Substitutions in a minibinder against demethylmenaquinone methyltransferase

A lysine in a loop of the target, a bacterial demethylmenaquinone methyltransferase, stood out at the binding site: the starting 73-residue minibinder met it with nonpolar packing, hydrogen bonding and a salt bridge. The rest of the site combined hydrophobic helices with aromatic side chains and arginines. All structures and binding effects described here were computed, and none is an experimental measurement.

Target sequence: MTPSTKTPPWKAQGDEKREAVRDMFADIAPTYDLANSIMSAKGHHRWRNEACALIGLKSGDTVLDLCCGTGDFLVSAEKYVGNSGQLIGLDYCAPMLDVAAGKVRPGTQLILGDATFLPFEPQRFDAVTVGWGLRNVPDLNQTLSEVMRVLKPGGKFVCIDMSQPAGPLGPVSRWAYHVMVPLLGRILRQPEAYAYLPKSTEQFLSRDELKRAFELAGLSEVQYKTRFFGNIAIHWGVKL

Starting binder sequence: EEEEDEEEAEEIMEEIERYLKADDENYMIDQTKIAPLLYKLMKKKGASDKEAKLFALGYLINALMYYIERLND

Predicted structure:
């Protein structure tokens, strides 16, 4: 019996990256929500709610949660869009969608799909959300192009992701993250997955670089704010 | 033995999950209860005493920093 020869997710490129990242998230899907709550000390729910408020989600809106994972952003959006709103989640990882199906409200559509080729007509959505997903897509610019295509005129895009520490307390939280993640991976018996998470964060765009990527994709009024002493950034913009 | 440790770890995880699902009325009090449970969980899962202490400390530091941010908002 030989051990796996698959490239670790943080070393993969192109289509190999897409498949390696999907397989990694499939392995951690059953424990993902617990791990996120522990790692953020419950904070990620608050930031998702803030993101929904920042882009002005309102009753009746149709929202796509891109790279929806286990569905936490969809759950956060439920109270903003109300019973008349429509929620759609898309993720490349089927086990993540299985967890999401147990959490989201009835009527929410969960679609297995690729962020670089969204299976929707143009100008379908009032808003697109993404939480901790853009760093994992195989082609950021193609993903942003698809987001622009499916947004209605006046539609909003919001992204939450890891960012760079700021101020004297930012590095303290970053240190705590780097201490906790490998240990968590060991006890959940998922050491490669939990090695990927900090490495993917270190390799992602800075706050200003991501803002510029949004602007180059055609979003207007692009802004960001930081949370958790710079370790979290919320970026948003509008399609005019 | 290992089977007893696995059952105890599951019970600890369920208790942690209960605190994590609570509303934020008593946030920091809840975090001070979660941290020692995380220490015990790490030990039941085979971590050294030092590793378990560092994990619990890292958790408390992050919880405190999150709480400080909330108070300054």
């Amino acid at each position: 019996m030989t051990p796996s020869t698959k490239t670790p997710p943080w070393k993969a490129q192109g289509d190999e990256k897409r498949e390696a990242v999907r397989d990694m998230f499939a392995d951690i899907a059953p424990t993902y929500d617990l791990a996120n709550s522990i790692m953020s000390a419950k904070g990620h729910h608050r930031w998702r709610n803030e993101a929904c408020a920042l882009i002005g989600l309102k009753s009746g809106d149709t929202v796509l949660d891109l790279c929806c994972g286990t569905g936490d952003f969809l759950v956060s959006a439920e109270k903003y869009v109300g019973n008349s709103g429509q929620l759609i989640g898309l993720d490349y990882c089927a086990p993540m969608l299985d967890v999401a199906a147990g959490k989201v409200r009835p009527g929410t559509q969960l679609i297995l799909g690729d962020a670089t080729f969204l299976p929707f007509e143009p100008q379908r959505f009032d808003a697109v959300t993404v939480g901790w997903g853009l760093r994992n897509v195989p082609d950021l610019n193609q993903t942003l192009s698809e987001v622009m295509r499916v947004l209605k005129p006046g539609g909003k895009f919001v992204c939450i992701d890891m960012s760079q520490p700021a101020g004297p307390l930012g590095p303290v939280s970053r240190w705590a993250y780097h201490v906790m993640v490998p240990l968590l991976g060991r006890i959940l018996r998922q050491p490669e997955a939990y090695a990927y998470l900090p490495k993917s964060t270190e390799q992602f765009l800075s706050r200003d670089e991501l803002k510029r990527a949004f602007e180059l994709a055609g979003l207007s009024e692009v802004q960001y704010k930081t949370r958790f002493f710079g370790n979290i950034a919320i970026h948003w913009g509008v399609k005019l | 033995e290992e089977e007893e440790d696995e059952e105890e770890a599951e019970e600890i995880m369920e208790e942690i999950e209960r605190y994590l699902k609570a509303d934020d009325e008593n946030y920091m009090i809840d975090q001070t209860k979660i941290a020692p449970l995380l220490y015990k969980l790490m030990k039941k899962k085979g971590a050294s005493d030092k590793e378990a202490k560092l994990f619990a400390l890292g958790y408390l530091i992050n919880a405190l920093m999150y709480y400080i941010e909330r108070l300054n908002d």

The first candidate, Glu6Leu/Phe55Tyr, showed poorer predicted binding than the starting design, which remained the current lead. Leu6, in the binder's first helix, gave up a salt bridge to target Arg189. In the third helix, Tyr55 still lay against target Met180, Leu183 and Leu184 but exchanged Ile38 for Ile187. Either the lost charge pair or a hydroxyl in nonpolar surroundings could have been responsible.

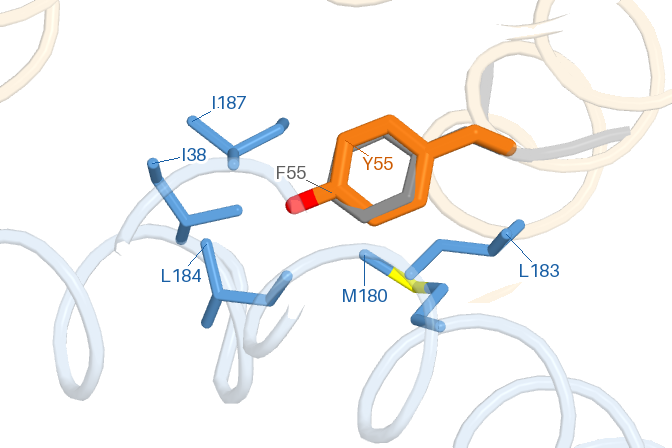
Phe55Tyr is shown with the old side chain in gray, the new one in orange, and target Ile38, Met180, Leu183, Leu184 and Ile187 in blue. Each close-up shows one of several predicted models, with close polar atoms joined by dashes; only those that persist from model to model count as bonds in the text.

With Glu69Tyr/Arg70Tyr in place near the end of the third helix, predicted binding fell. Tyr69 rested against target Arg227, Phe228 and Phe229 but lacked the glutamate's hydrogen bond to the Phe228 backbone. Tyr70 removed a positive charge beside target Arg46 and hydrogen bonded to target Trp47. The new aromatic contacts apparently did not repay what was lost.

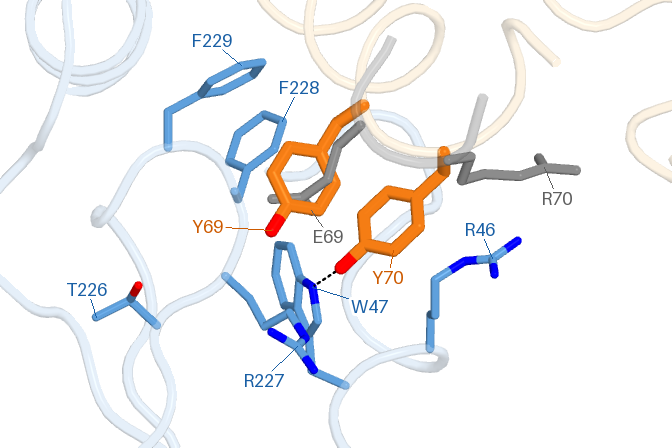
Glu69Tyr/Arg70Tyr is shown with target Arg46, Trp47, Arg227, Phe228 and Phe229.

With Asn62Thr/Met65Leu, the modelled association seemed to improve, and this candidate became the current lead. In the third helix, Thr62 traded a hydrogen bond to target Ser173 for packing against Ser40, while staying beside Phe228. Leu65 retained the methionine's contacts with target Leu169, Val172, Ser173 and Phe229 and added Phe228. Branched side chains may have fitted this largely nonpolar patch better, although neither substitution was tested alone.

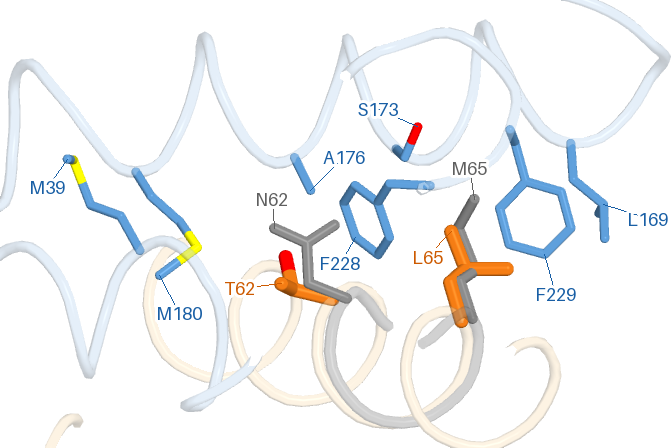
Asn62Thr/Met65Leu is shown with target Met39, Leu169, Ser173, Phe228 and Phe229.

After Asp23Gly/Glu51Arg, the binder was predicted to bind more loosely than the current lead. Binder loop position 23 only grazed target Lys42 in either form. Arg51, in the third helix, still touched target Leu183, but it placed a positive charge beside target Arg186, where the glutamate had formed a salt bridge. That reversal was the likelier cause.

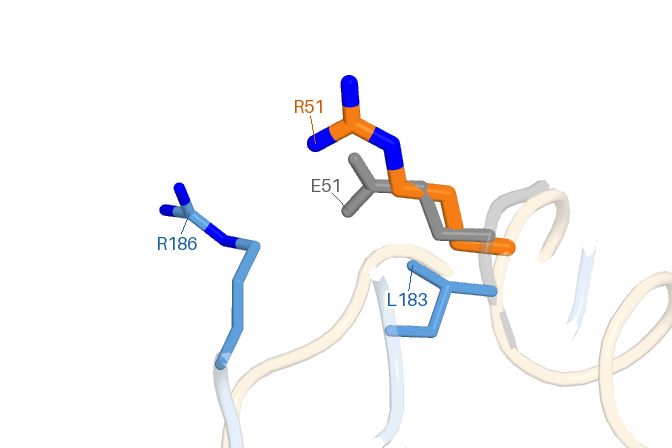
Glu51Arg is shown with target Leu183 and Arg186.

The affinity of Leu41Ile/Met42Leu was estimated to be close to that of the current lead, and the pair was not kept. Both second-helix positions still contacted target Ile187, and position 42 also retained target Leu183. This surface appeared to tolerate exchanges among hydrophobic side chains of similar size.

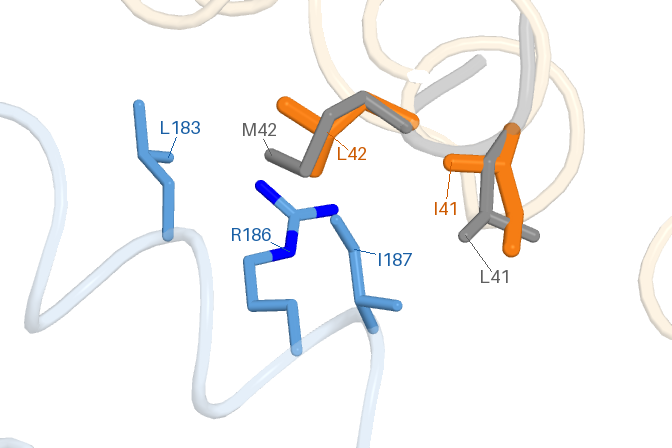
Leu41Ile/Met42Leu is shown with target Leu183, Arg186 and Ile187.

The Ala47Leu/Tyr66Asn substitutions enhanced predicted affinity and were carried forward in the current lead. In the loop before the binder's third helix, alanine had scarcely reached the target, whereas Leu47 covered target Leu183 and Ile187. Binder Asn66 left the tyrosine's contacts with target Gly43, Arg46 and Trp47, instead hydrogen bonding to the Ser40 backbone and touching Phe228. Added hydrophobic burial, the new hydrogen bond or both may have helped.

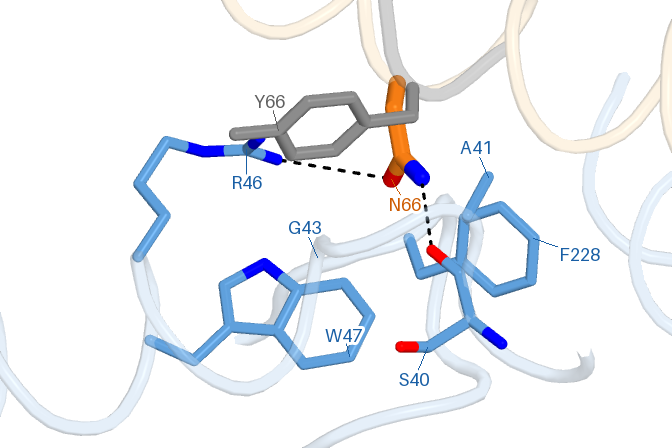
Tyr66Asn is shown with target Ser40, Gly43, Arg46, Trp47 and Phe228.

The Glu51Asp/Glu69Arg candidate showed far poorer predicted binding. Binder Asp51 preserved the salt bridge to target Arg186. In the current lead, Glu69 paired with target Arg46 and hydrogen bonded to the backbone of Phe228 and Phe229. Arg69 lost these bonds and sat near the like charges of target Arg46 and Arg227, while binder Asp73 lost its bridge to Arg227. A new bridge from Arg69 to target Glu50 apparently could not compensate.

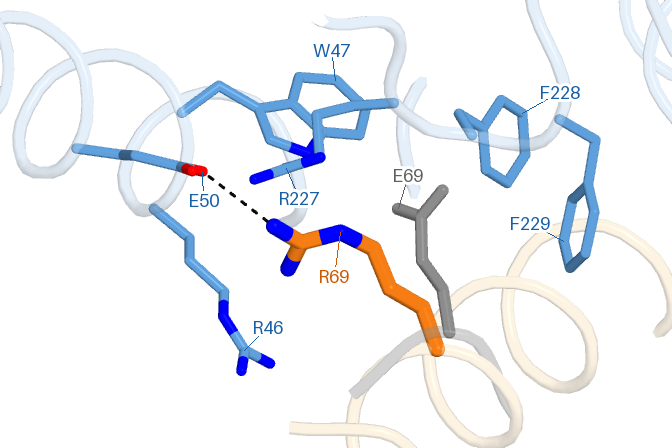
Glu69Arg is shown with target Arg46, Glu50, Arg227, Phe228 and Phe229.

With Gly58Asp/Glu69Gly in place, computed binding fell steeply. Binder Gly69 lost the glutamate's salt bridge and hydrogen bonds, and glycine also tends to destabilize helices. Asp58, in the same helix, hydrogen bonded to the backbone of target Met180 but pressed a charge against nonpolar Ala176 and Met180. Binder Leu57 and Ile61 also came away from target Trp175, so both substitutions were plausible causes.

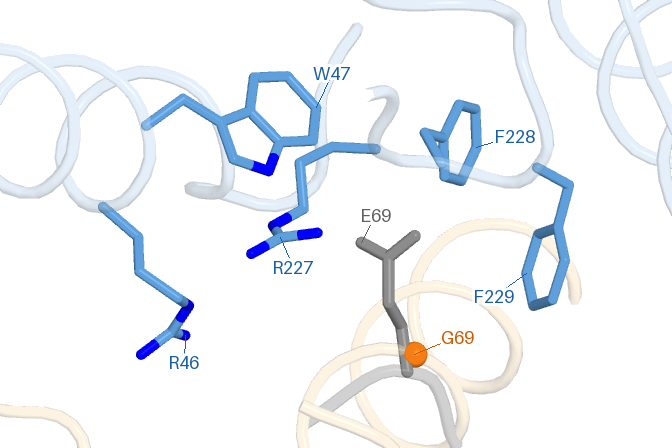
Glu69Gly is shown with target Arg46, Arg227, Phe228 and Phe229.

With Tyr59Leu/Leu65Thr, the modelled association seemed to deteriorate. Both third-helix side chains became smaller: Leu59 kept target Met180 but lost Ile38 and Ala41, and Thr65 no longer reached target Leu169 or Val172. The salt bridge between binder Asp24 and target Lys42 also disappeared. Reduced hydrophobic coverage probably contributed to the decline.

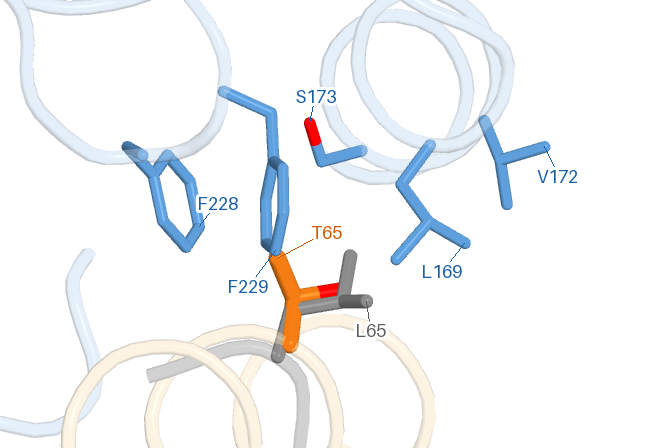
Leu65Thr is shown with target Leu169, Val172, Ser173, Phe228 and Phe229.

After Leu47Ala/Glu51Phe, the binder was expected to bind more loosely. Restoring alanine at binder position 47 removed the packing against target Leu183 and left only a glancing contact with Ile187. Phe51 lay against target Leu183 and Arg186 but could not form the salt bridge. The result was consistent with a useful role for binder Leu47, without isolating it.

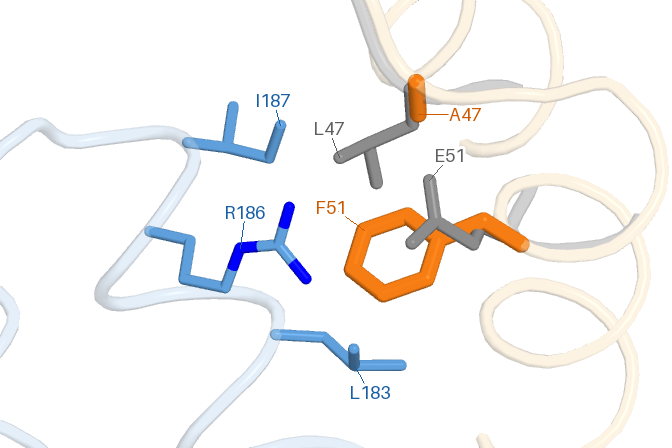
Leu47Ala/Glu51Phe is shown with target Leu183, Arg186 and Ile187.

The affinity of Glu51Leu/Phe55Asn was estimated to be lower than that of the current lead. Binder Leu51 kept target Leu183 but lost the charge pairing with Arg186. Binder Phe55 had spanned target Ile38, Met180, Leu183 and Leu184, whereas Asn55 touched only Leu183. A small amide seemed a poor match for this broad nonpolar surface.

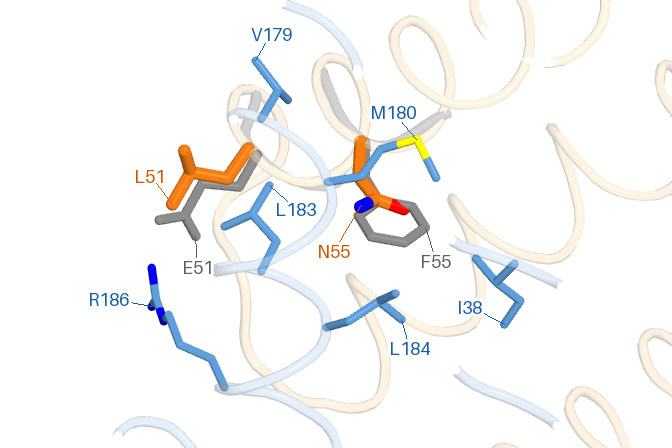
Glu51Leu/Phe55Asn is shown with target Ile38, Met180, Leu183, Leu184 and Arg186.

The Glu69Arg/Asp73Asn substitutions reduced predicted affinity. Binder Arg69 again forfeited the glutamate's bonds and approached target Arg227, while Asn73, at the binder's C terminus, lost the salt bridge to that arginine. This basic part of the target appeared to prefer an acidic partner. The contacts did not clearly explain why the decline was smaller than with Glu51Asp/Glu69Arg.

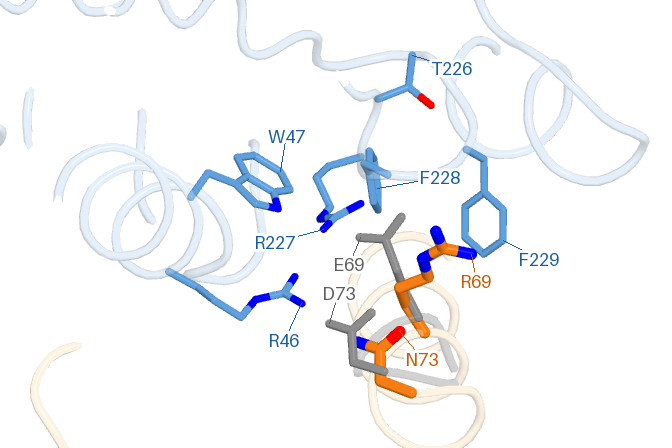
Glu69Arg/Asp73Asn is shown with target Arg46, Arg227, Phe228 and Phe229.

The Glu51Gln/Phe55Gln candidate showed poorer computed binding. Binder Gln51 resembled glutamate in shape but lacked the charge to pair with target Arg186. Of the phenylalanine's target contacts, Gln55 retained only Met180. As with Glu51Leu/Phe55Asn, the salt bridge and the aromatic packing were removed together, so their contributions could not be separated.

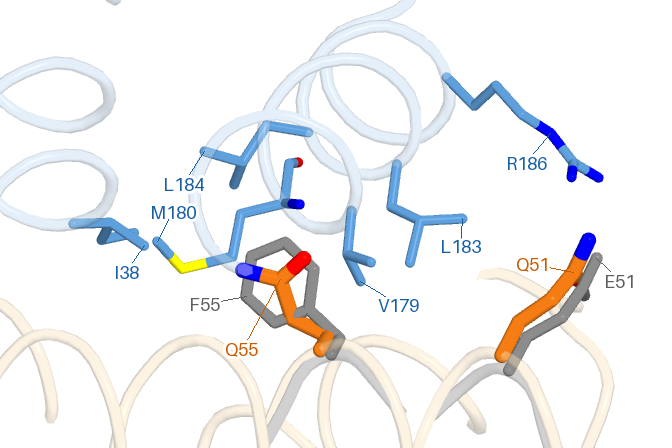
Glu51Gln/Phe55Gln is shown with target Ile38, Met180, Leu183, Leu184 and Arg186.

With Leu20Phe/Ala22Lys in place, predicted binding stayed level, and the current lead was retained. Phe20, in the first helix, added target Leu34 and Ile38 to the leucine's contacts with Ser37 and Lys42. Losses elsewhere, including the packing of binder Tyr27 against target Lys42, may have offset this. Binder loop residue 22 still bonded to Lys42 through its backbone.

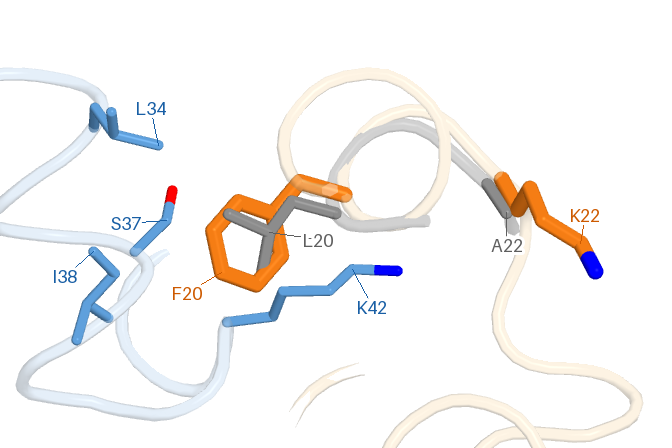
Leu20Phe/Ala22Lys is shown with target Leu34, Ser37, Ile38 and Lys42.

With Phe55Leu/Leu57Lys, the modelled association seemed to weaken. Binder Leu55 held target Leu183 and Leu184 but fell short of Ile38 and Met180. Nearby in the third helix, Lys57 lost the leucine's contact with target Trp175 and found no lasting replacement. Hydrophobicity without the reach of a ring may have been insufficient at position 55, although the loss at Trp175 could also have accounted for the result.

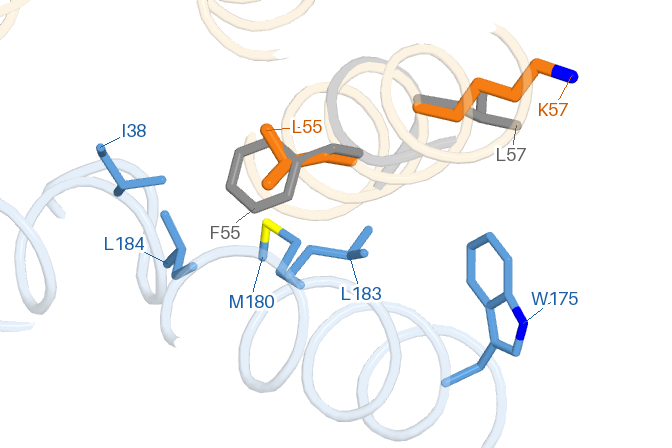
Phe55Leu/Leu57Lys is shown with target Ile38, Trp175, Met180, Leu183 and Leu184.

After Met42Ala/Lys45Val, the binder was predicted to bind more tightly, and this candidate became the current lead. Both second-helix positions still touched target Ile187. Binder Leu41 regained contact with Ile187, binder Leu47 reached target Arg186, and binder Leu20 recovered a backbone hydrogen bond to target Lys42. Shorter side chains may have let their neighbors settle closer, and removing a lysine near target arginines may have eased repulsion.

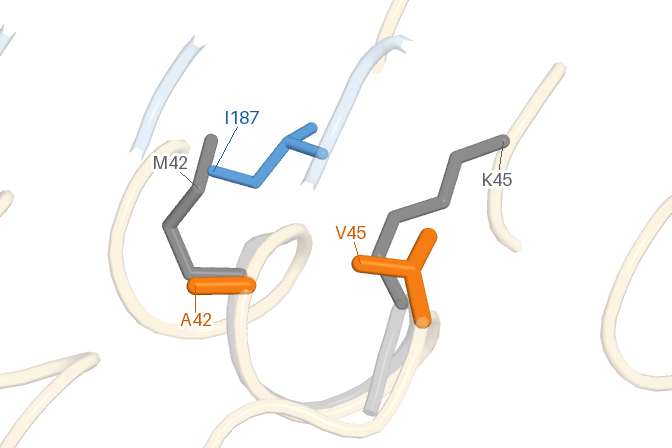
Met42Ala/Lys45Val is shown with target Ile187.

The affinity of Ala22Lys/Asp23Ala was estimated to be similar to that of the current lead, and the pair was not adopted. Binder Lys22 preserved the backbone hydrogen bond to target Lys42, and Ala23 gave up only a marginal contact with it. The side chains at these loop positions appeared to contribute little.

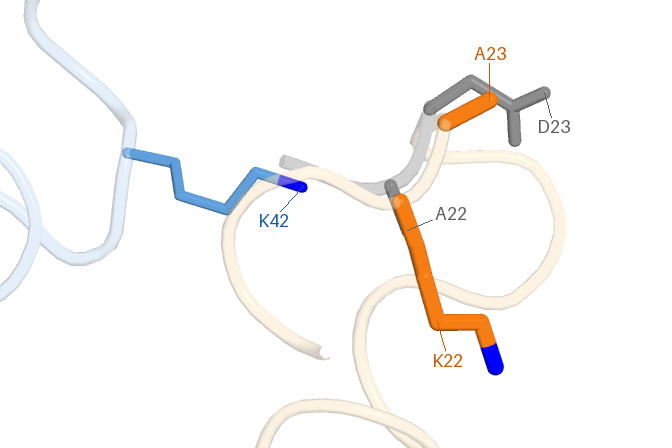
Ala22Lys/Asp23Ala is shown with target Lys42.

The best design overall combined Met42Ala/Lys45Val/Ala47Leu/Asn62Thr/Met65Leu/Tyr66Asn. Its predicted binding was far better than that of the starting design, and its interface was modelled with confidence.

Final binder sequence: EEEEDEEEAEEIMEEIERYLKADDENYMIDQTKIAPLLYKLAKKVGLSDKEAKLFALGYLITALLNYIERLND

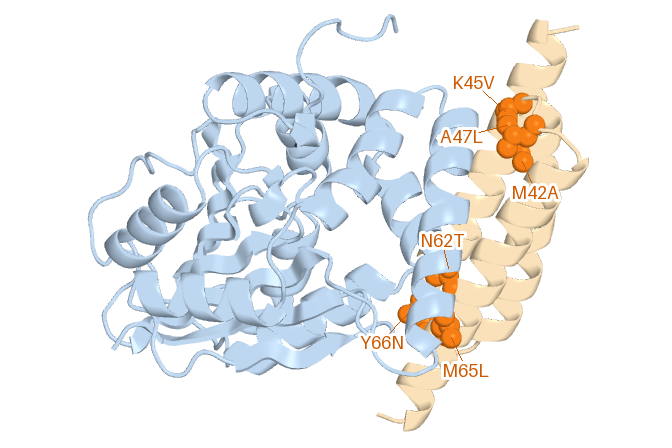
The final complex is shown with the target in pale blue, the binder in pale orange, and the side chains that differ from the start as orange spheres.

The predictions favored a binder whose third helix laid nonpolar side chains across the site: Phe55 and Tyr59 against target Ile38 and Met180, Leu57 and Ile61 against target Trp175, and Leu65 among target Leu169, Val172, Phe228 and Phe229. Beside target Ser40 they favored compact, polar Thr62 and Asn66. Around target Ile187 they favored leucine at binder position 47, with small, uncharged residues at 42 and 45. Acidic side chains were preferred at binder position 51, facing target Arg186, and particularly at 69, where glutamate engaged both target Arg46 and the Phe228 backbone. Target Lys42 was held by binder Asp24 and backbone hydrogen bonds, leaving some freedom at binder positions 20, 22 and 23.

Because all substitutions were made in pairs, these preferences for individual positions remained inferences. Within that limit, the predictions favored avoiding neutral or positive residues at binder positions 51 and 69, smaller or more polar replacements for Phe55 and Leu65, and charges at 57 or 58, where the binder faced the target's hydrophobic surface.